# Side-chain replacements in a minibinder against a leucine-rich target

A phenylalanine on a loop was the most distinctive residue of this site, with side chains from two binder helices gathered around its ring. It belonged to the target, leucine-rich melanocyte differentiation-associated protein-like, from Bilateria.

Target sequence: MDEGHRVSLAFHDLTEIPQNAVSKFATKAEVLDLSHNQISDLRCLESFSKVHTLILDNNNIKSHVKFPSLPSVTTLWVNRNRISNLTVFVETVSRAFPDLRYLSMMNNPAAPSFFNGGSYEQYLDYRHYVISQLPKLTMLDDKEIPLSERQEGEKIYKHLLTRKSSKSKRRSPKKSRQASSSSSRRSVKGDVDLPSLEQLSSGSPAR

Starting minibinder, 66 residues: PRDPSEDAYPLTPEEREQLRAALAEVLPKLSGERRPRVAAAFDRIVGNPDLTADAKMNRVNLLFWA

Here is the predicted structure of the unmutated complex.
């Protein structure tokens, strides 16, 4: 892969980036792959001024991780980490990466799934919240963000969630479903439905 | 961003077993018309070489919530 300077340190049992690697790559790397390590401390990333794509899948990152300010980053992969507090994490991400366009955080406790006891309504609310807090995001968790989904997330969270109370209490599946069915029944029915079997099983990943 | 075909991590054996066990629980609850369609969709998702392991898990999530 020759997309500028791609640097991979994946599968090296790292708990942090070695200082030799920082010295060698920090001013050159545009794509930094740190996947499949045991990283929980990201302070050394401050030196990676040219990175636009940061891959941290399969590490030990928790919700309160501190990212340095990296305004060049537009793509962040943090699948399979230990992120359990959505609000804390998304606030940190929005400050560190103001131009973020691609976020993938699947298989974290904060991302509702069938397998962690989440409901579809909780999953939709999770997407609406994340979208509302990351204004330039176009892709979340292998799924493009259509304008209608962005508009709905901004509607839900613009007024009520200025900085607090973005927690799950307001995301009760029952209330979200009733609000959707009562005021926008015809036009919203298709928007909140699950993707078709053809969409889910197609050969192309979401771009 | 990352080329899906270059993804170095497949579904783990534990994840594959979890997905198969969940499918076995879901299929009997479906109507006779939906059962073969859902089973086929599951197989196409899990066997799709263009999807990362995490994308496969996510799409099976959505399939099972259907």
């Amino acid at each position: 892969m020759d997309e500028g300077h791609r640097v991979s340190l994946a599968f090296h049992d790292l708990t942090e980036i070695p200082q030799n690697a920082v010295s060698k790559f920090a001013t050159k790397a545009e794509v930094l792959d740190l996947s499949h390590n045991q990283i929980s401390d990201l302070r050394c990333l401050e030196s990676f001024s040219k990175v636009h794509t940061l891959i941290l899948d399969n590490n030990n990152i928790k919700s309160h991780v501190k990212f340095p300010s990296l305004p060049s980053v537009t793509t962040l992969w943090v699948n399979r980490n230990r992120i359990s507090n959505l609000t804390v994490f998304v606030e940190t991400v929005s400050r560190a990466f103001p131009d973020l366009r691609y976020l993938s955080m699947m298989n974290n406790p904060a991302a509702p799934s069938f397998f962690n006891g989440g409901s579809y309504e909780q999953y939709l609310d999770y997407r609406h919240y994340v979208i509302s807090q990351l204004p330039k995001l176009t892709m979340l968790d292998d799924k493009e963000i259509p304008l209608s989904e962005r508009q709905e997330g901004e509607k839900i969270y613009k007024h009520l969630l200025t900085r607090k109370s973005s927690k799950s209490k307001r995301r009760s599946p029952k209330k979200s479903r009733q609000a959707s069915s009562s005021s926008s029944r015809r036009s919203v029915k298709g928007d909140v439905d699950l993707p078709s079997l053809e969409q889910l099983s197609s050969g192309s990943p979401a771009r | 961003p990352r080329d899906p075909s270059e993804d170095a991590y497949p579904l783990t054996p534990e994840e594959r077993e979890q997905l198969r066990a969940a499918l076995a629980e879901v299929l009997p609850k479906l109507s006779g018309e939906r059962r073969p369609r859902v089973a086929a969709a599951f197989d196409r998702i899990v066997g799709n070489p263009d999807l990362t392991a995490d994308a496969k898990m996510n799409r099976v999530n959505l399939l099972f919530w259907a």

All structures and outcomes here were computed, with each design judged at its predicted interface, and none was measured.

That phenylalanine, target Phe115, met binder helices 1 and 3. Helix 3 also reached target Arg80, Tyr120, Tyr123 and Asp142, while helix 2 rested against target Leu197, Leu200 and Ser201. Each mutant was made from, and compared with, the best design up to that point, called the baseline.

## A22G

The A22G mutant outperformed the starting design in silico and became the baseline. In helix 1, binder Ala22 had rested its methyl group on target Phe115, whereas glycine only grazed the ring. Removing the methyl may have eased a tight fit, but the contacts alone did not explain the gain.

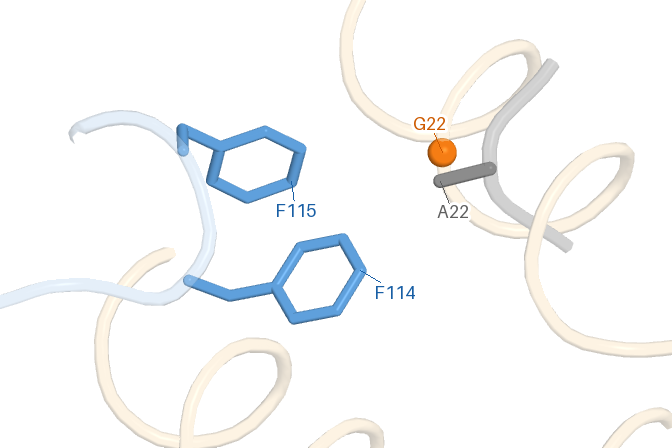
A22G beside target Phe114 and Phe115, with the old side chain in gray, the new residue in orange and target residues in blue. Here and below, any dashes link polar atoms that lie close in one sampled model; the description keeps to bonds found in a majority of the models.

## E15A+N58D

E15A+N58D was a poorer predicted binder and was set aside. Binder Glu15, in helix 1, had formed a salt bridge with target Arg80, which alanine could not supply. In helix 3, Asp58 stayed against target Met106 but traded asparagine's hydrogen bond to the backbone of target Asp141 for a salt bridge with Lys143. Binder Ala55 also left target Asp142. The new ion pair apparently did not repay these losses, though neither replacement could be blamed alone.

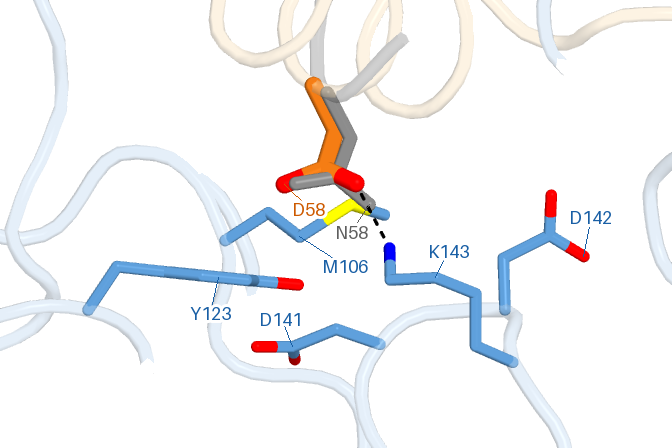
N58D among target Met106, Asp141, Asp142 and Lys143.

## D3R+N48D

With D3R+N48D, predicted binding was about the same, and the baseline stood. Both binder positions lay in loops at the rim of the interface. Residue 3 only brushed target Trp77 with either charge, and residue 48 went from skimming target Ser201, Ser202 and Gly203 to skimming Gly203 alone. Such loosely engaged side chains probably had little to gain or lose.

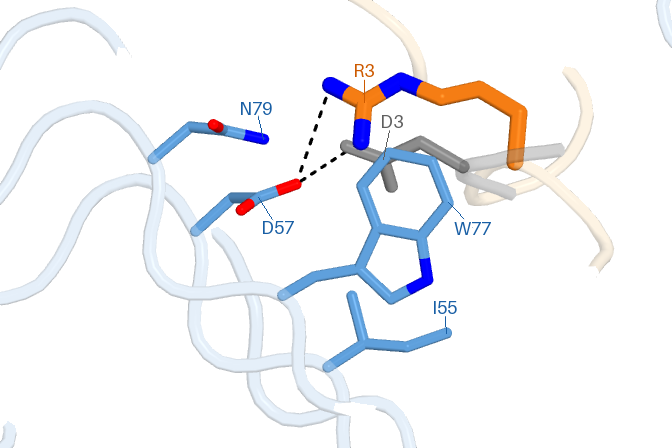
D3R near target Ile55, Asp57, Trp77 and Asn79.

## F64L

F64L was computed to be roughly neutral and was not carried forward. At this helix 3 position, leucine lay against target Phe114 and Phe115 just as phenylalanine had. The patch seemed to accept an aliphatic partner as readily as an aromatic one.

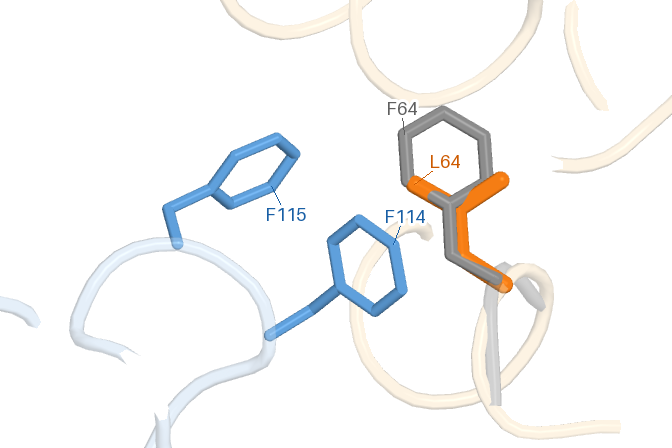
F64L next to target Phe114 and Phe115.

## P1W+V60F

The P1W+V60F mutant was predicted to bind worse, leaving the baseline in place. At the binder's N-terminus, Trp1 settled on target Trp77, where proline had made only glancing contact with target Tyr102 and Arg207. In helix 3, Phe60 touched target Phe115 as valine had. The added aromatic bulk brought no benefit, and the contacts offered no clear cause for the decline.

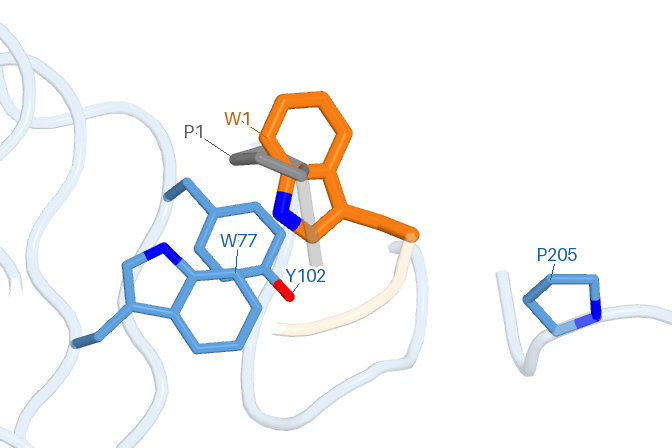
P1W near target Trp77, Tyr102 and Pro205, with the old binder laid onto the new pose.

## P10I

P10I made the design more likely to bind, by the model, and joined A22G in the baseline. Binder Pro10, in the loop before helix 1, had no lasting target contact, and isoleucine scarcely reached target Arg80. Nearby, however, the backbone of binder Pro4 gained a hydrogen bond to target Arg6, and binder Asp7 gained one to target His36 as binder Tyr9 left that histidine. Proline restricts the backbone, so replacing it may have let the loop settle differently.

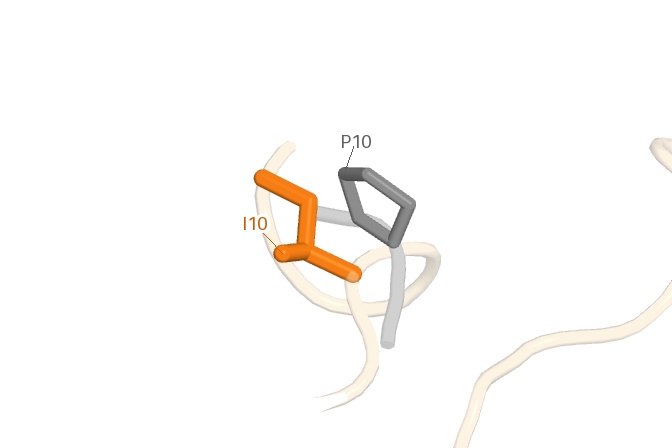
P10I, with no target residue close enough to be drawn.

## D3R+A41E

D3R+A41E underperformed in silico and was dropped. Binder residue 3 exchanged contact with target Val31 for a backbone hydrogen bond to target Arg6. In helix 2, Ala41 had lightly touched target Ser201, but glutamate found no steady partner. The pose shifted, and binder Arg44 and Ile45 lost their respective contacts with target Ser201 and Leu200. Since D3R had been tolerated earlier, a charge beside the target's leucines was the likelier cause, although it was never tested alone.

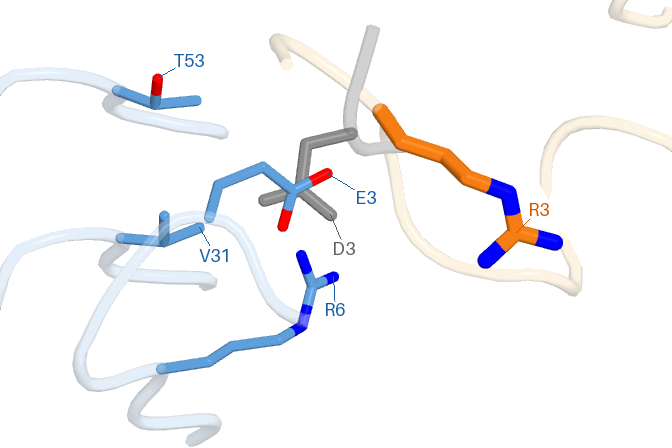
D3R with target Glu3, Arg6, Val31 and Thr53.

## Q18I+A55V

The pair Q18I+A55V was computed to be unfavorable and was not kept. Both positions retained their partners: target Phe115 for residue 18 in helix 1, and target Asp142 for residue 55 in helix 3. However, binder Asp54 came away from target Met106, and the hydrogen bonds from binder Pro4 and Asp7 disappeared. Isoleucine and valine branch close to the backbone and suit helices less well than alanine, so either could have disturbed the fit.

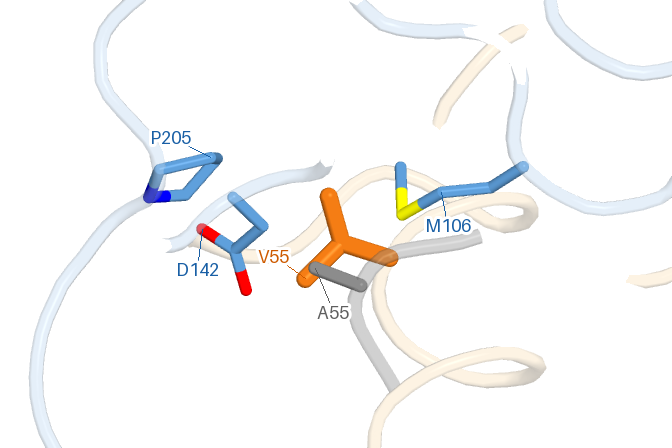
A55V beside target Met106, Asp142 and Pro205.

## D7L+E25K

By the model, D7L+E25K was less likely to bind, so the baseline held. In the binder's N-terminal loop, Asp7 had touched target Phe11 and hydrogen-bonded to target His36. Leucine, with no polar side-chain atoms, kept only Phe11. In helix 1, Lys25 lost glutamate's faint contact with target Phe114. The missing bond to His36 was a plausible cause, but the two effects were not separated.

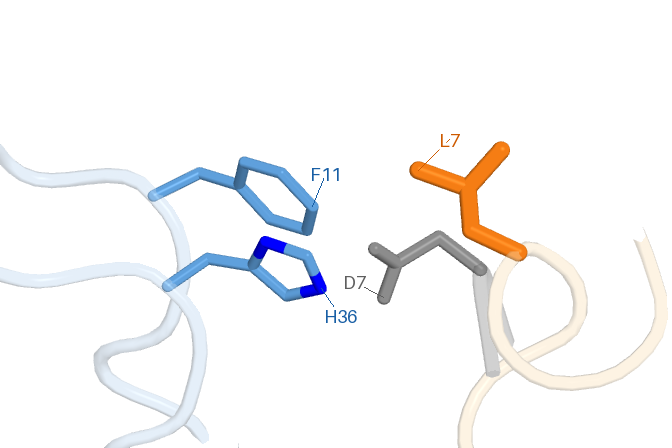
D7L alongside target Phe11 and His36.

## D3W+A41T

D3W+A41T performed on a par with the baseline in silico and did not replace it. Binder residue 3 moved from target Val31 to Ile55, and Thr41 in helix 2 leaned on target Leu197. A small, uncharged side chain seemed acceptable at position 41. The bond from binder Pro4 to target Arg6 vanished here too, suggesting that it was dispensable.

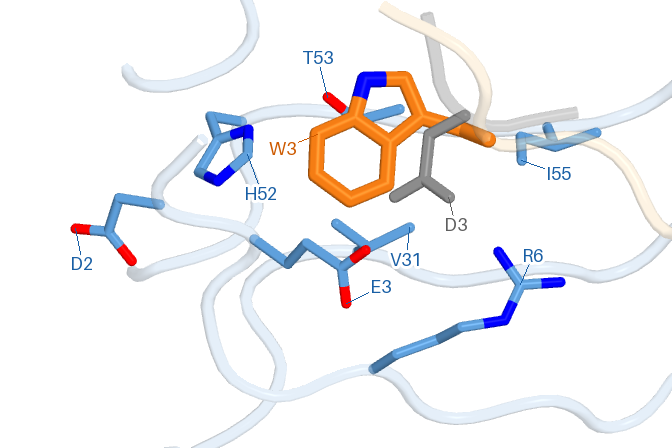
D3W among target Arg6, Val31, His52, Thr53 and Ile55.

## E25Y+A66Q

E25Y+A66Q was a better predicted binder, and both replacements entered the baseline. In helix 1, Tyr25 lay against target Phe114, which glutamate had hardly reached. At the binder's C-terminus, Ala66 had just brushed target Leu194, whereas glutamine hydrogen-bonded to the backbone of target Pro195. A ring suits a nonpolar neighbor and an amide suits an exposed backbone carbonyl, so either or both could have helped.

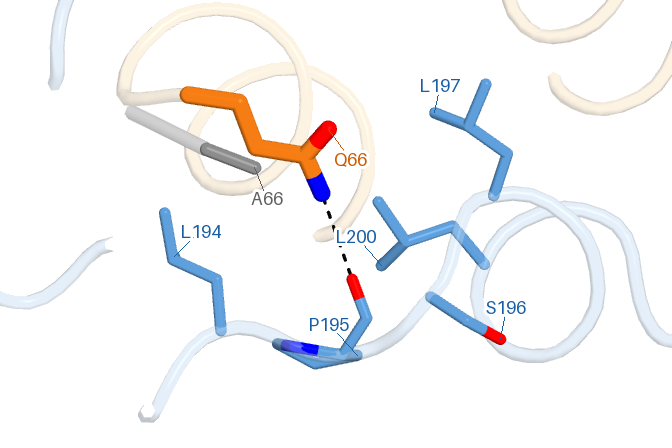
A66Q near target Leu194, Pro195, Leu197 and Leu200.

## D3F+S5R

D3F+S5R left predicted binding essentially unchanged and was not retained. In the binder's N-terminal loop, Phe3 gave up target Val31 for Ile55, Asp57 and Trp77. Arg5, replacing a loosely engaged serine, lay along target Ala10 and Phe11 and formed a salt bridge with Asp33. Meanwhile, binder Arg2 left target Tyr102 and binder Pro4 left target Trp77, so the loop may simply have traded contacts of similar worth.

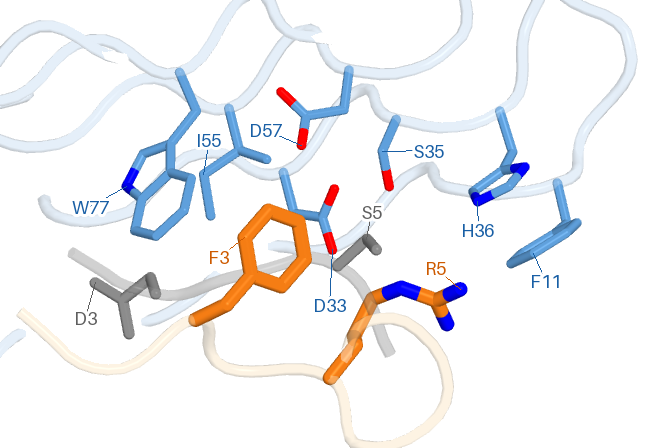
D3F+S5R with target Phe11, Asp33, Ile55, Asp57 and Trp77, the old binder overlaid on the new pose.

## L62Y+Q66W

L62Y+Q66W was predicted to bind far worse and was discarded. In helix 3, Leu62 had nestled among target Tyr120, Tyr123 and Leu200. Tyrosine lost Tyr120, hydrogen-bonded to Tyr123 and extended to target Lys143, Leu194 and Pro195. Binder Trp66 met target Leu197 but gave up glutamine's bond to the Pro195 backbone. Two larger rings may have crowded this region despite their new contacts, though their shares of the loss remained unknown.

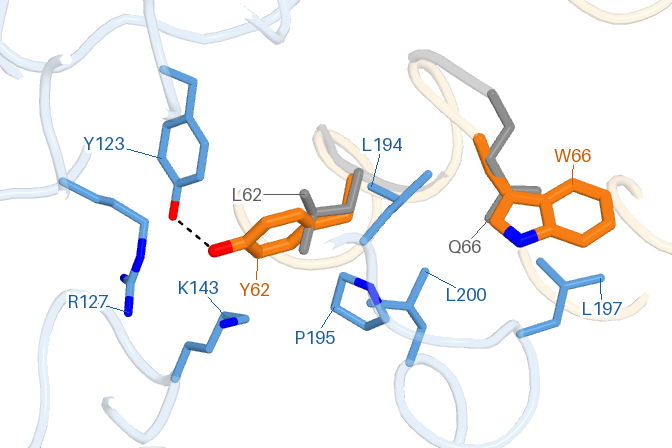
L62Y+Q66W among target Tyr123, Lys143, Leu194, Pro195, Leu197 and Leu200.

## D3F+F64L

The D3F+F64L mutant was about as likely to bind as the baseline, by the model, and was not adopted. In the loop, binder Phe3 rested on target Ile55 and Trp77 instead of Val31, while Leu64 in helix 3 preserved the contacts with target Phe114 and Phe115. This agreed with the tolerance already seen at both positions.

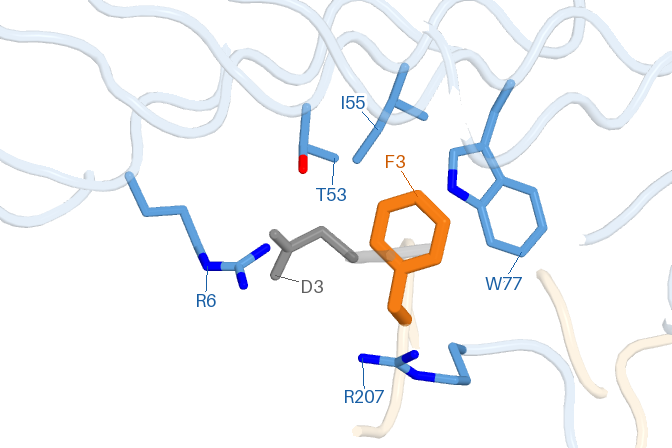
D3F near target Arg6, Thr53, Ile55 and Trp77, with the old binder superimposed on the new pose.

## N61S+F64L

N61S+F64L outperformed the baseline in silico, and both helix 3 replacements were kept. Binder Ser61 preserved asparagine's hydrogen bond to the backbone of target Phe114, but its other contacts moved from target Ser113 and Phe114 to Phe115. Leu64 again touched both phenylalanines. Binder Leu19 gained contact with target Phe115, while binder Tyr25 left target Phe114. Because F64L alone had been neutral, the gain probably came from the smaller serine fitting this loop better, perhaps in concert with the leucine.

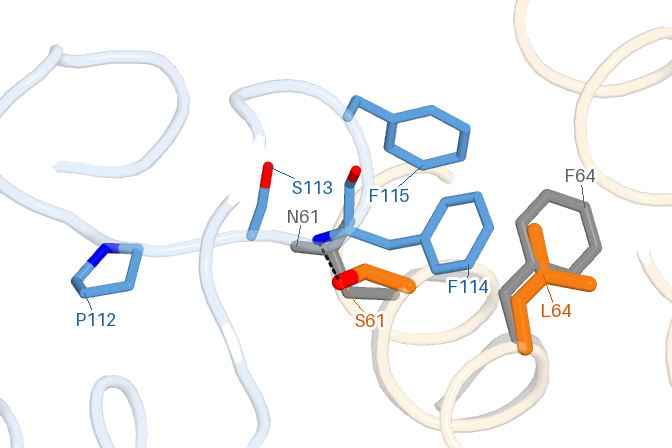
N61S+F64L against target Pro112, Ser113, Phe114 and Phe115.

## The resulting design and what the target wanted

The best design overall carried P10I+A22G+E25Y+N61S+F64L+A66Q. It was a far better predicted binder than the start, and its interface was modelled with confidence.

Final sequence: PRDPSEDAYILTPEEREQLRAGLAYVLPKLSGERRPRVAAAFDRIVGNPDLTADAKMNRVSLLLWQ

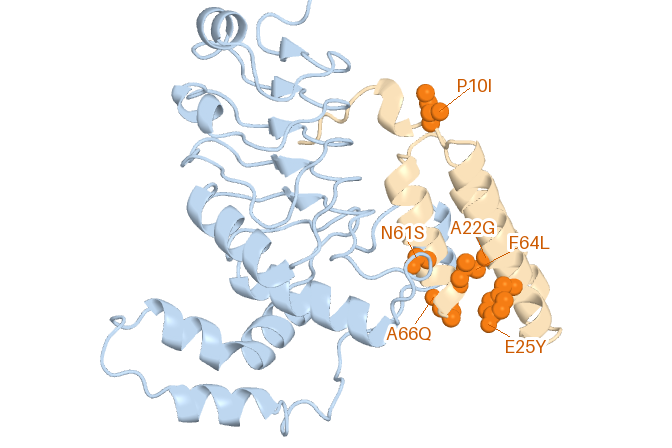
The whole final complex, with the target in pale blue, the binder in pale orange and side chains that differ from the start as orange spheres.

The predictions favored a largely nonpolar cradle for target Phe114 and Phe115, built from binder Leu19, Val26, Met57 and leucine or phenylalanine at 64. Small residues suited its edges: glycine at 22 and, probably, a hydrogen-bonding serine at 61. Binder Leu62 and Trp65 covered target Tyr120 and Tyr123, and binder Ile45, Leu62 and Leu63 met target Leu200.

Around these patches, the favored design matched polar groups. Binder Glu15 and Asp54 paired with target Arg80, binder Arg59 with target Asp142, binder Asp7 with target His36, and binder Gln66 with the backbone of target Pro195. Several residues, including Asp54, Arg59 and Trp65, were never varied, so their roles rested on contacts alone. In the binder's N-terminal loop, isoleucine was preferred to proline at 10, while position 3 showed no clear preference.

The predictions disfavored mutants that removed the polar partners at binder positions 7 or 15, placed a negative charge at 41, put β-branched residues at 18 and 55, or added large rings at 1 and 60 or, above all, at 62 and 66. Each of these cautions came from a double mutant and applied most securely to the pair tested.